Biochemist: What is the target, and where does the binder sit on it?

Structural biologist: It is a putative pterin-4-alpha-carbinolamine dehydratase from Teredinibacter turnerae. The site spans a helical face, a neighbouring strand and the loop leading into that strand. Structures and binding effects here are all model predictions, so experiments might show something different.

Biochemist: The target sequence is MPIEIPAAELATAHCEICGKGAQSLTAPEQAAMLKVLDGWRLESLPDTPAAFIKDFQFANFSDALNFVNELGVVAEQESHHPLLTLTWGRVTVSWWSHSIGSVHRNDAVMAAKTDAVYQQRFA

Our starting minibinder, with 86 residues, is SLERRLRRRGYRLKKRINFTAGGRSRRVDVWVRDHPDHPGHYDAVVVYTHGDHQMPVPLHDLTAEEVALLLRFVQEFVRSIKRAFQ

Here is the predicted structure of the unmutated complex.
């Protein structure tokens, strides 16, 4: 059975190169990640059978934009980019790995970093 | 192409910023259209481009003031990327 990795440890990790032959997270691994990634869910999207998804609420549009900017910088630094959608001060963040069409360890790392960005700026 | 799809969906290019950071060419585009169902509101898509990679960020149901804020805010994003790759 896969070992649960603390969210804080995931948030400090770095994305690795994820080529076409990289291994997606198995169902037990997905379950283990969801146990430590508070408020994240696993859903199917048109481009992937699985993505980590979470909604973030903000008091105003400016705060939502600030969050998107900070997350965008982190994504660019890790060379791994999310789907982001903004509506009414709500930001929906979706992580999956395009090269394999599913979720990879990198996506759990980025989900944890997403939470860290949110907590750092809006706690 | 993403640009052709956006134009087909009624978006028009409102702002384009070309810049260099980390020795690589980058671009931020802001595309805007009238909201199809909410008079006086808009949809936008911000597209960040780095080499062959594109990151579209749709924003739904914006007021005119929010569009104006978005247009200013993309300048700050460009500055943040430049700082991150100094």

How do they meet?

Structural biologist: The binder's fourth strand pairs with the target's strand at Leu86, while its second helix lies along the target from Phe61 to Gln77. Binder Arg26 forms a salt bridge with target Glu76, which also hydrogen bonds to binder Tyr48 and His50. This design is our parent sequence until a candidate improves on it.

Biochemist: Can I order the mutation F77Y, in the second helix, without worrying about losing binding?

Structural biologist: No, predicted binding drops sharply. Like Phe77, the tyrosine rests against target Asn69 and Gly72, but binder Tyr48 and His50 lose their hydrogen bonds to target Glu76. The added hydroxyl may be hard to accommodate and disturb that nearby network.

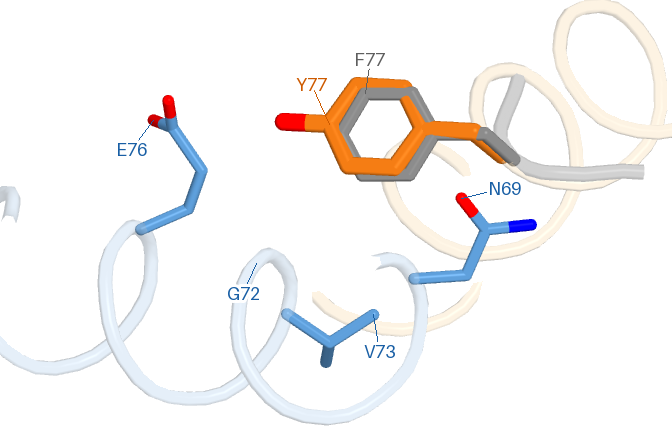
F77Y near target Asn69, Gly72, Val73 and Glu76, with the old side chain gray, the new one orange and target residues blue. These views use one predicted model apiece and draw its polar contacts as dashes; the description keeps to bonds found in a majority of the models.

Biochemist: Does H50F, in the third strand, bind more tightly than the parent sequence?

Structural biologist: No, modelled binding is weaker. Phenylalanine cannot replace the histidine's hydrogen bond to target Glu76, and contacts target His81 instead. Binder Phe85 also leaves target Gln77. Losing a polar partner for the carboxylate probably explains the cost.

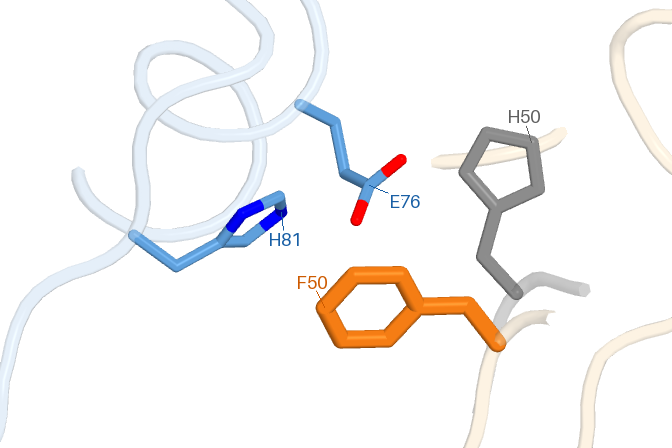
H50F with target Glu76 and His81.

Biochemist: Rate F73A, in the second helix, as positive, negative or null for affinity.

Structural biologist: Positive, by prediction, so it enters the parent sequence. Phe73 touches target Leu65 and Asn66; alanine keeps Leu65 and gains a hydrogen bond involving backbone with target Asn69. Binder Phe77 now reaches target Val73, although binder Leu69 loses target Ser62 and Leu65. Removing the ring may let the helix settle better.

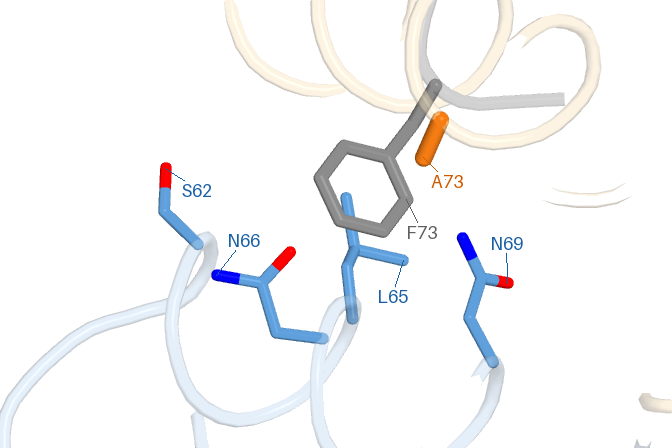
F73A with target Ser62, Leu65, Asn66 and Asn69.

Biochemist: Can I order A84E, near that helix's end, without risking binding?

Structural biologist: No, binding is expected to fall steeply. Alanine only grazes target Val73 and Gln77, whereas glutamate hydrogen bonds to Gln77. But binder His50 loses target Glu76, and binder Met55 loses target Pro82. The new bond seems to come at the expense of more valuable contacts.

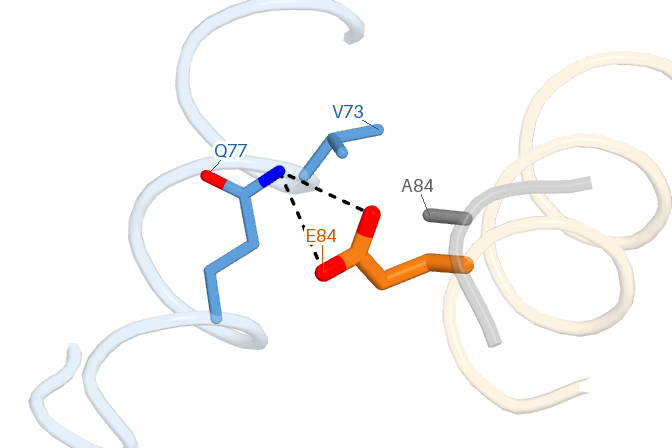
A84E with target Val73 and Gln77.

Biochemist: Is S80D, a turn earlier, a tighter binder?

Structural biologist: No, it is predicted to be weaker. Serine and aspartate both just brush target Val73, so the contacts don't explain it. A charge beside that hydrophobic side chain may be unfavorable.

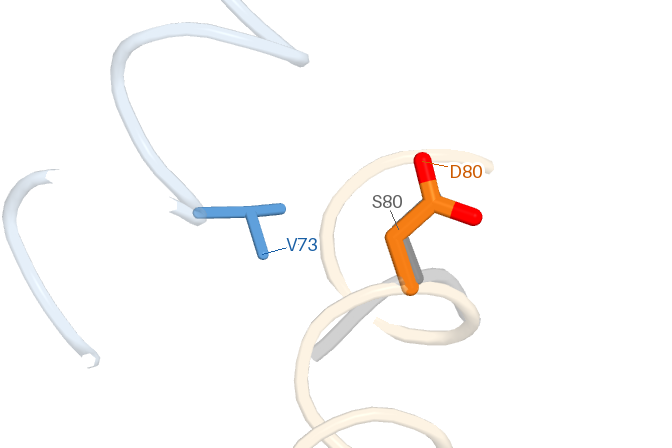
S80D beside target Val73.

Biochemist: How would you rate H60Q, in the fourth strand?

Structural biologist: Null for affinity, most likely. Glutamine gives up the histidine's contact with target Thr87 but keeps the backbone hydrogen bond to target Leu86, suggesting the ring is dispensable.

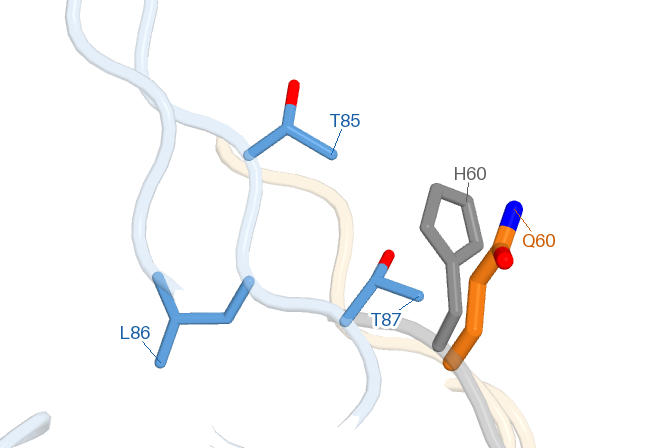
H60Q with target Thr85, Leu86 and Thr87.

Biochemist: Can I safely order E66D, in the second helix?

Structural biologist: Yes, predicted binding holds steady, though without a gain the parent sequence stays. Both acids lie against target Phe61, so the shorter chain apparently suffices.

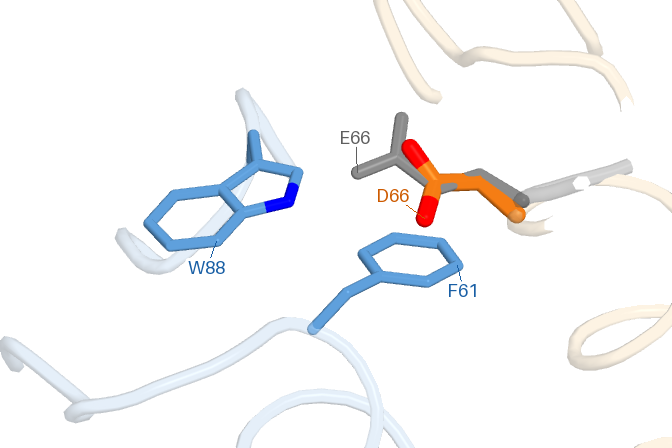
E66D with target Phe61 and Trp88.

Biochemist: Does M55L, in the fourth strand, tighten binding?

Structural biologist: No, the prediction is far worse. Met55 nestles against target His81 and Pro82, but the leucine candidate cannot be placed reliably on the target, so its contacts are unknown. Perhaps this spot needs methionine's flexible, unbranched chain.

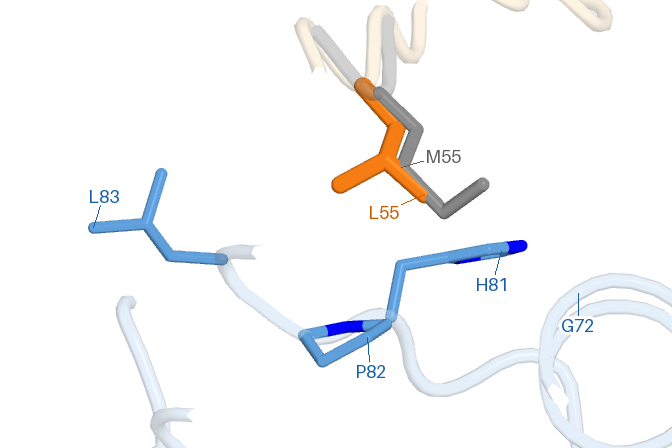
M55L laid onto the earlier design's pose, with target Gly72, His81, Pro82 and Leu83.

Biochemist: Back at binder His60, is H60E positive, negative or null?

Structural biologist: Null, according to the predictions. Glutamate only skims target Leu86, without the histidine's steady backbone bond or its contact with target Thr87. The contacts don't explain why this costs so little.

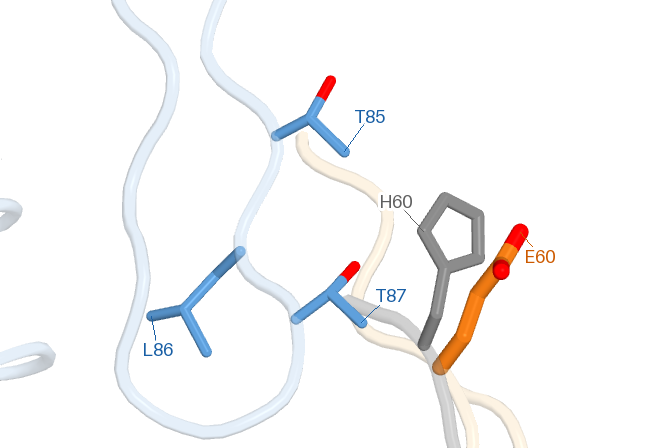
H60E with target Thr85, Leu86 and Thr87.

Biochemist: Could I order H60D without losing binding?

Structural biologist: No, binding likely drops. Aspartate makes only glancing contact with target Leu86 and Thr87, and binder His50 loses its packing against target Glu76. Since glutamate is tolerated, charge alone is an unlikely cause; aspartate's poor fit to strand geometry may matter more.

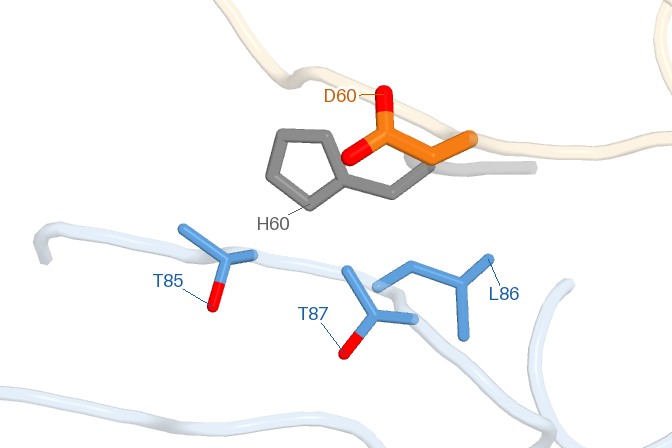
H60D with target Thr85, Leu86 and Thr87.

Biochemist: Does R27V, in the second strand, bind more tightly?

Structural biologist: No, computed binding is essentially unchanged. Neither arginine nor valine keeps contact with the target, which probably explains the indifference.

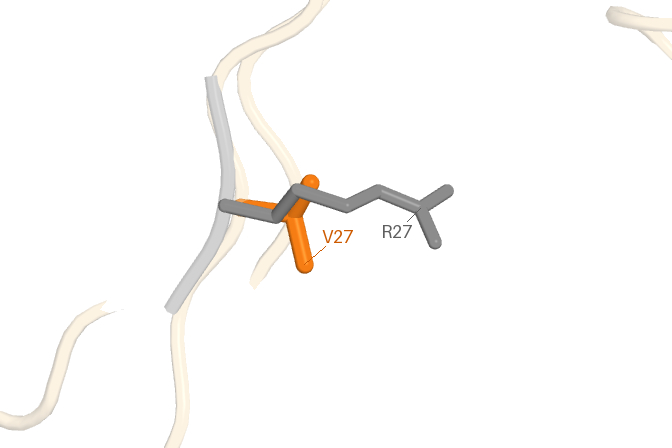
R27V, with no target residue close enough to be drawn.

Biochemist: What is your rating for P58I, in the fourth strand?

Structural biologist: Positive for predicted affinity, so it joins F73A in the parent sequence. Isoleucine keeps proline's contact with target Thr85 and backbone bond to Leu86, and adds packing against Leu83 and a backbone bond to Leu84. Binder Met55 also gains target Gly72, and binder Val57 gains target Val68. Isoleucine favors strands and has the amide hydrogen that proline lacks, which plausibly extends the pairing.

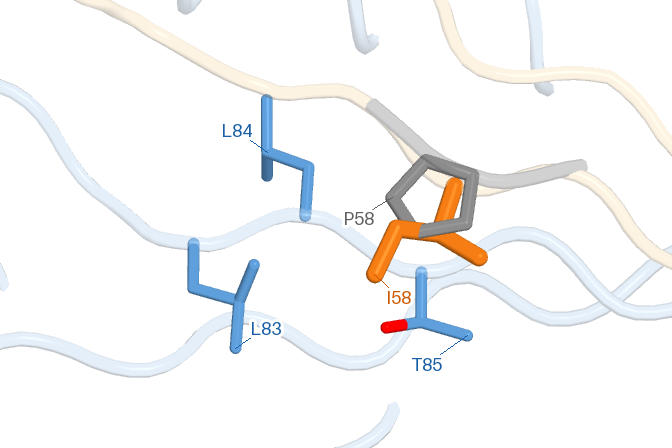
P58I with target Leu83, Leu84 and Thr85.

Biochemist: Can I order E66H, in the second helix, and keep binding?

Structural biologist: Yes, binding should hold steady. Histidine retains the glutamate's contact with target Phe61 and adds target Trp88, for no clear benefit. The position seems not to need a negative charge.

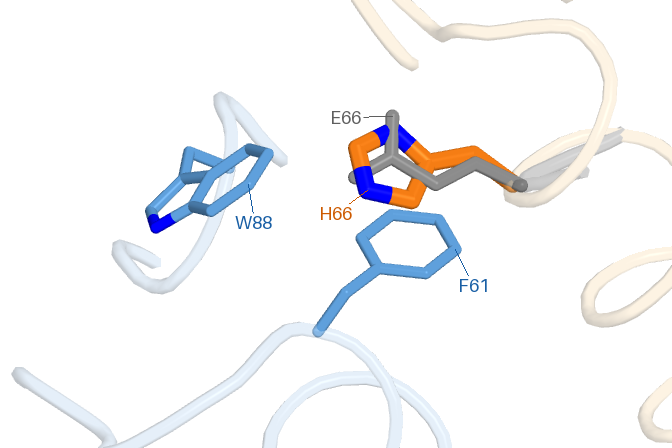
E66H with target Phe61 and Trp88.

Biochemist: Does S80A, in the same helix, bind more tightly than the parent sequence?

Structural biologist: No, it is modelled as about equal. Alanine, like serine, hardly reaches target Val73. The hydroxyl looks unnecessary, and either small neutral residue does better than aspartate.

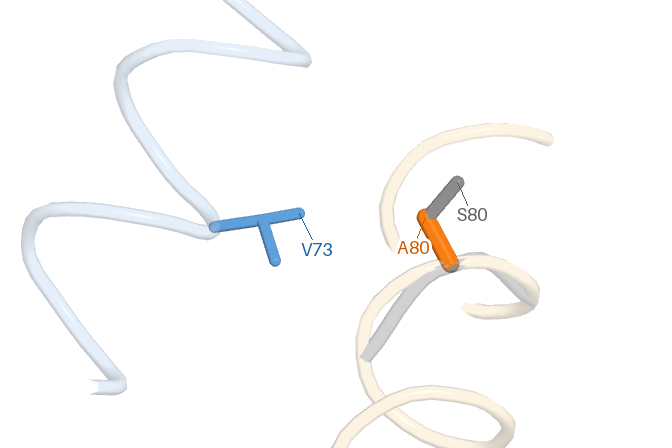
S80A beside target Val73.

Biochemist: Rate L59I, in the fourth strand.

Structural biologist: Most likely null for affinity. Both isomers lie against target Phe61 and Leu86, so this hydrophobic patch appears to accept either branching pattern.

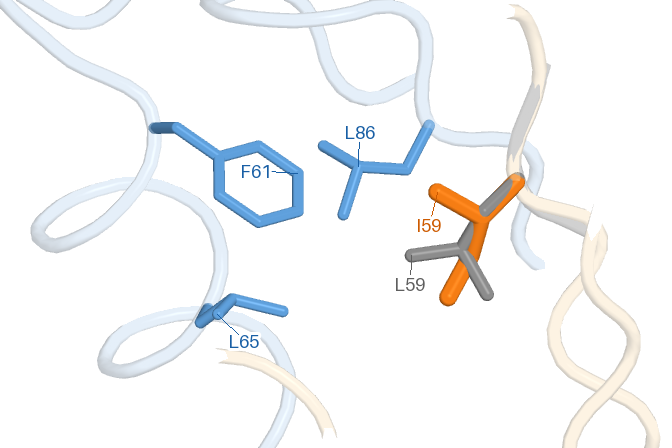
L59I with target Phe61, Leu65 and Leu86.

Biochemist: Is L69I, in the second helix, safe to order?

Structural biologist: Yes, expected binding stays level. Isoleucine preserves the leucine's hydrophobic contact with target Phe61. Binder Leu70 picks up target Leu65, but that brings no clear gain.

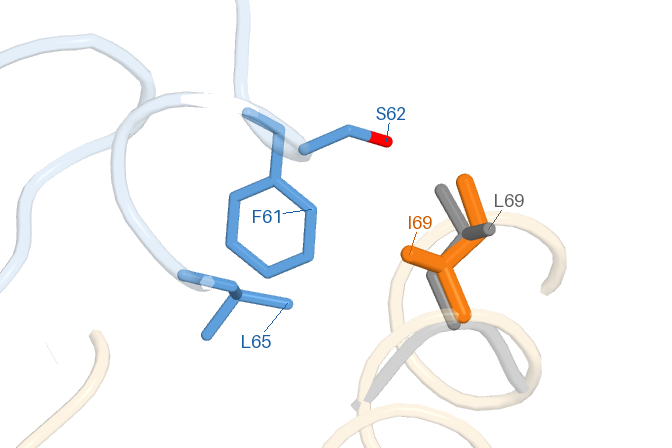
L69I with target Phe61, Ser62 and Leu65.

Biochemist: Does F77L, further along that helix, strengthen binding?

Structural biologist: No, predicted binding is weaker. Phe77 covers target Asn69, Gly72 and Val73, while leucine reaches only Asn69. Binder Ile81 loses target Val73 and Glu76, and binder His53 loses target His81. New packing by binder Arg26 against target Glu76 and binder Ala84 against target Gln77 doesn't compensate. Given the tyrosine result, a flat, wholly nonpolar ring seems to fit best.

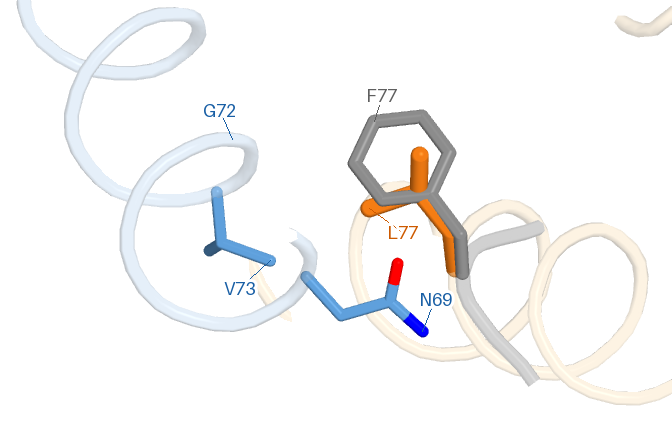
F77L with target Asn69, Gly72 and Val73.

Biochemist: Is L59K, in the fourth strand, positive, negative or null?

Structural biologist: Strongly negative for predicted affinity. Lysine keeps target Leu86 but trades Phe61 for Leu65, and binder Ile58 loses target Thr85. Placing a charge in a patch that accepts leucine or isoleucine is probably costly.

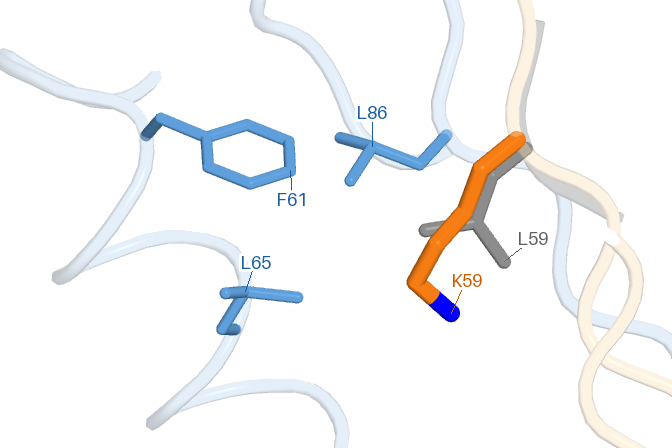
L59K with target Phe61, Leu65 and Leu86.

Biochemist: Can I order E76Q, in the binder's second helix, without losing binding?

Structural biologist: Yes, binding should be about the same. Glutamate and glutamine both only graze target Asn69, so the charge seems to matter little at this edge.

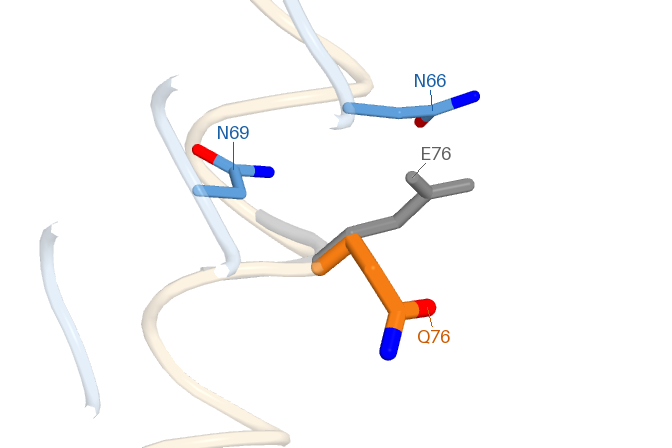
E76Q with target Asn66 and Asn69.

Biochemist: Which design comes out best overall?

Structural biologist: The one carrying F73A and P58I. Its predicted binding is far better than the starting design's, and its interface is modelled with confidence. Its sequence is SLERRLRRRGYRLKKRINFTAGGRSRRVDVWVRDHPDHPGHYDAVVVYTHGDHQMPVILHDLTAEEVALLLRAVQEFVRSIKRAFQ

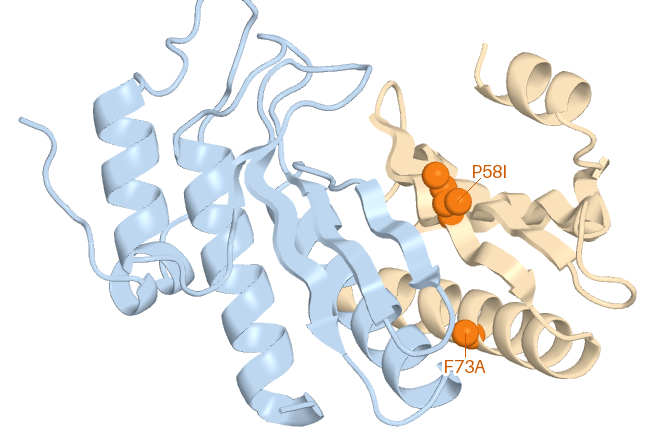
The whole final complex, with the target pale blue, the binder pale orange and the side chains that differ from the start as orange spheres.

Biochemist: So what does this target want from a binder?

Structural biologist: The predictions favor a binder strand that pairs with target Leu84 and Leu86. Along it, they favor isoleucine over proline at 58, methionine at 55 against the target's His81 and Pro82, and leucine or isoleucine at 59 against its Phe61 and Leu86.

On the binder's helix, they favor alanine over phenylalanine at 73, phenylalanine at 77 over target Gly72, and small neutral residues at 80 and 84. Target Glu76 seems to want its polar partners kept: binder His50, along with Arg26 and Tyr48, which are not themselves varied here. Binder positions 27, 66, 69 and 76 tolerate the substitutions tried.

The predictions argue against lysine at binder position 59, aspartate at 60 or 80, glutamate at 84, leucine at 55, phenylalanine at 50, and tyrosine or leucine at 77. They also warn against gaining a local contact while loosening the network around target Glu76.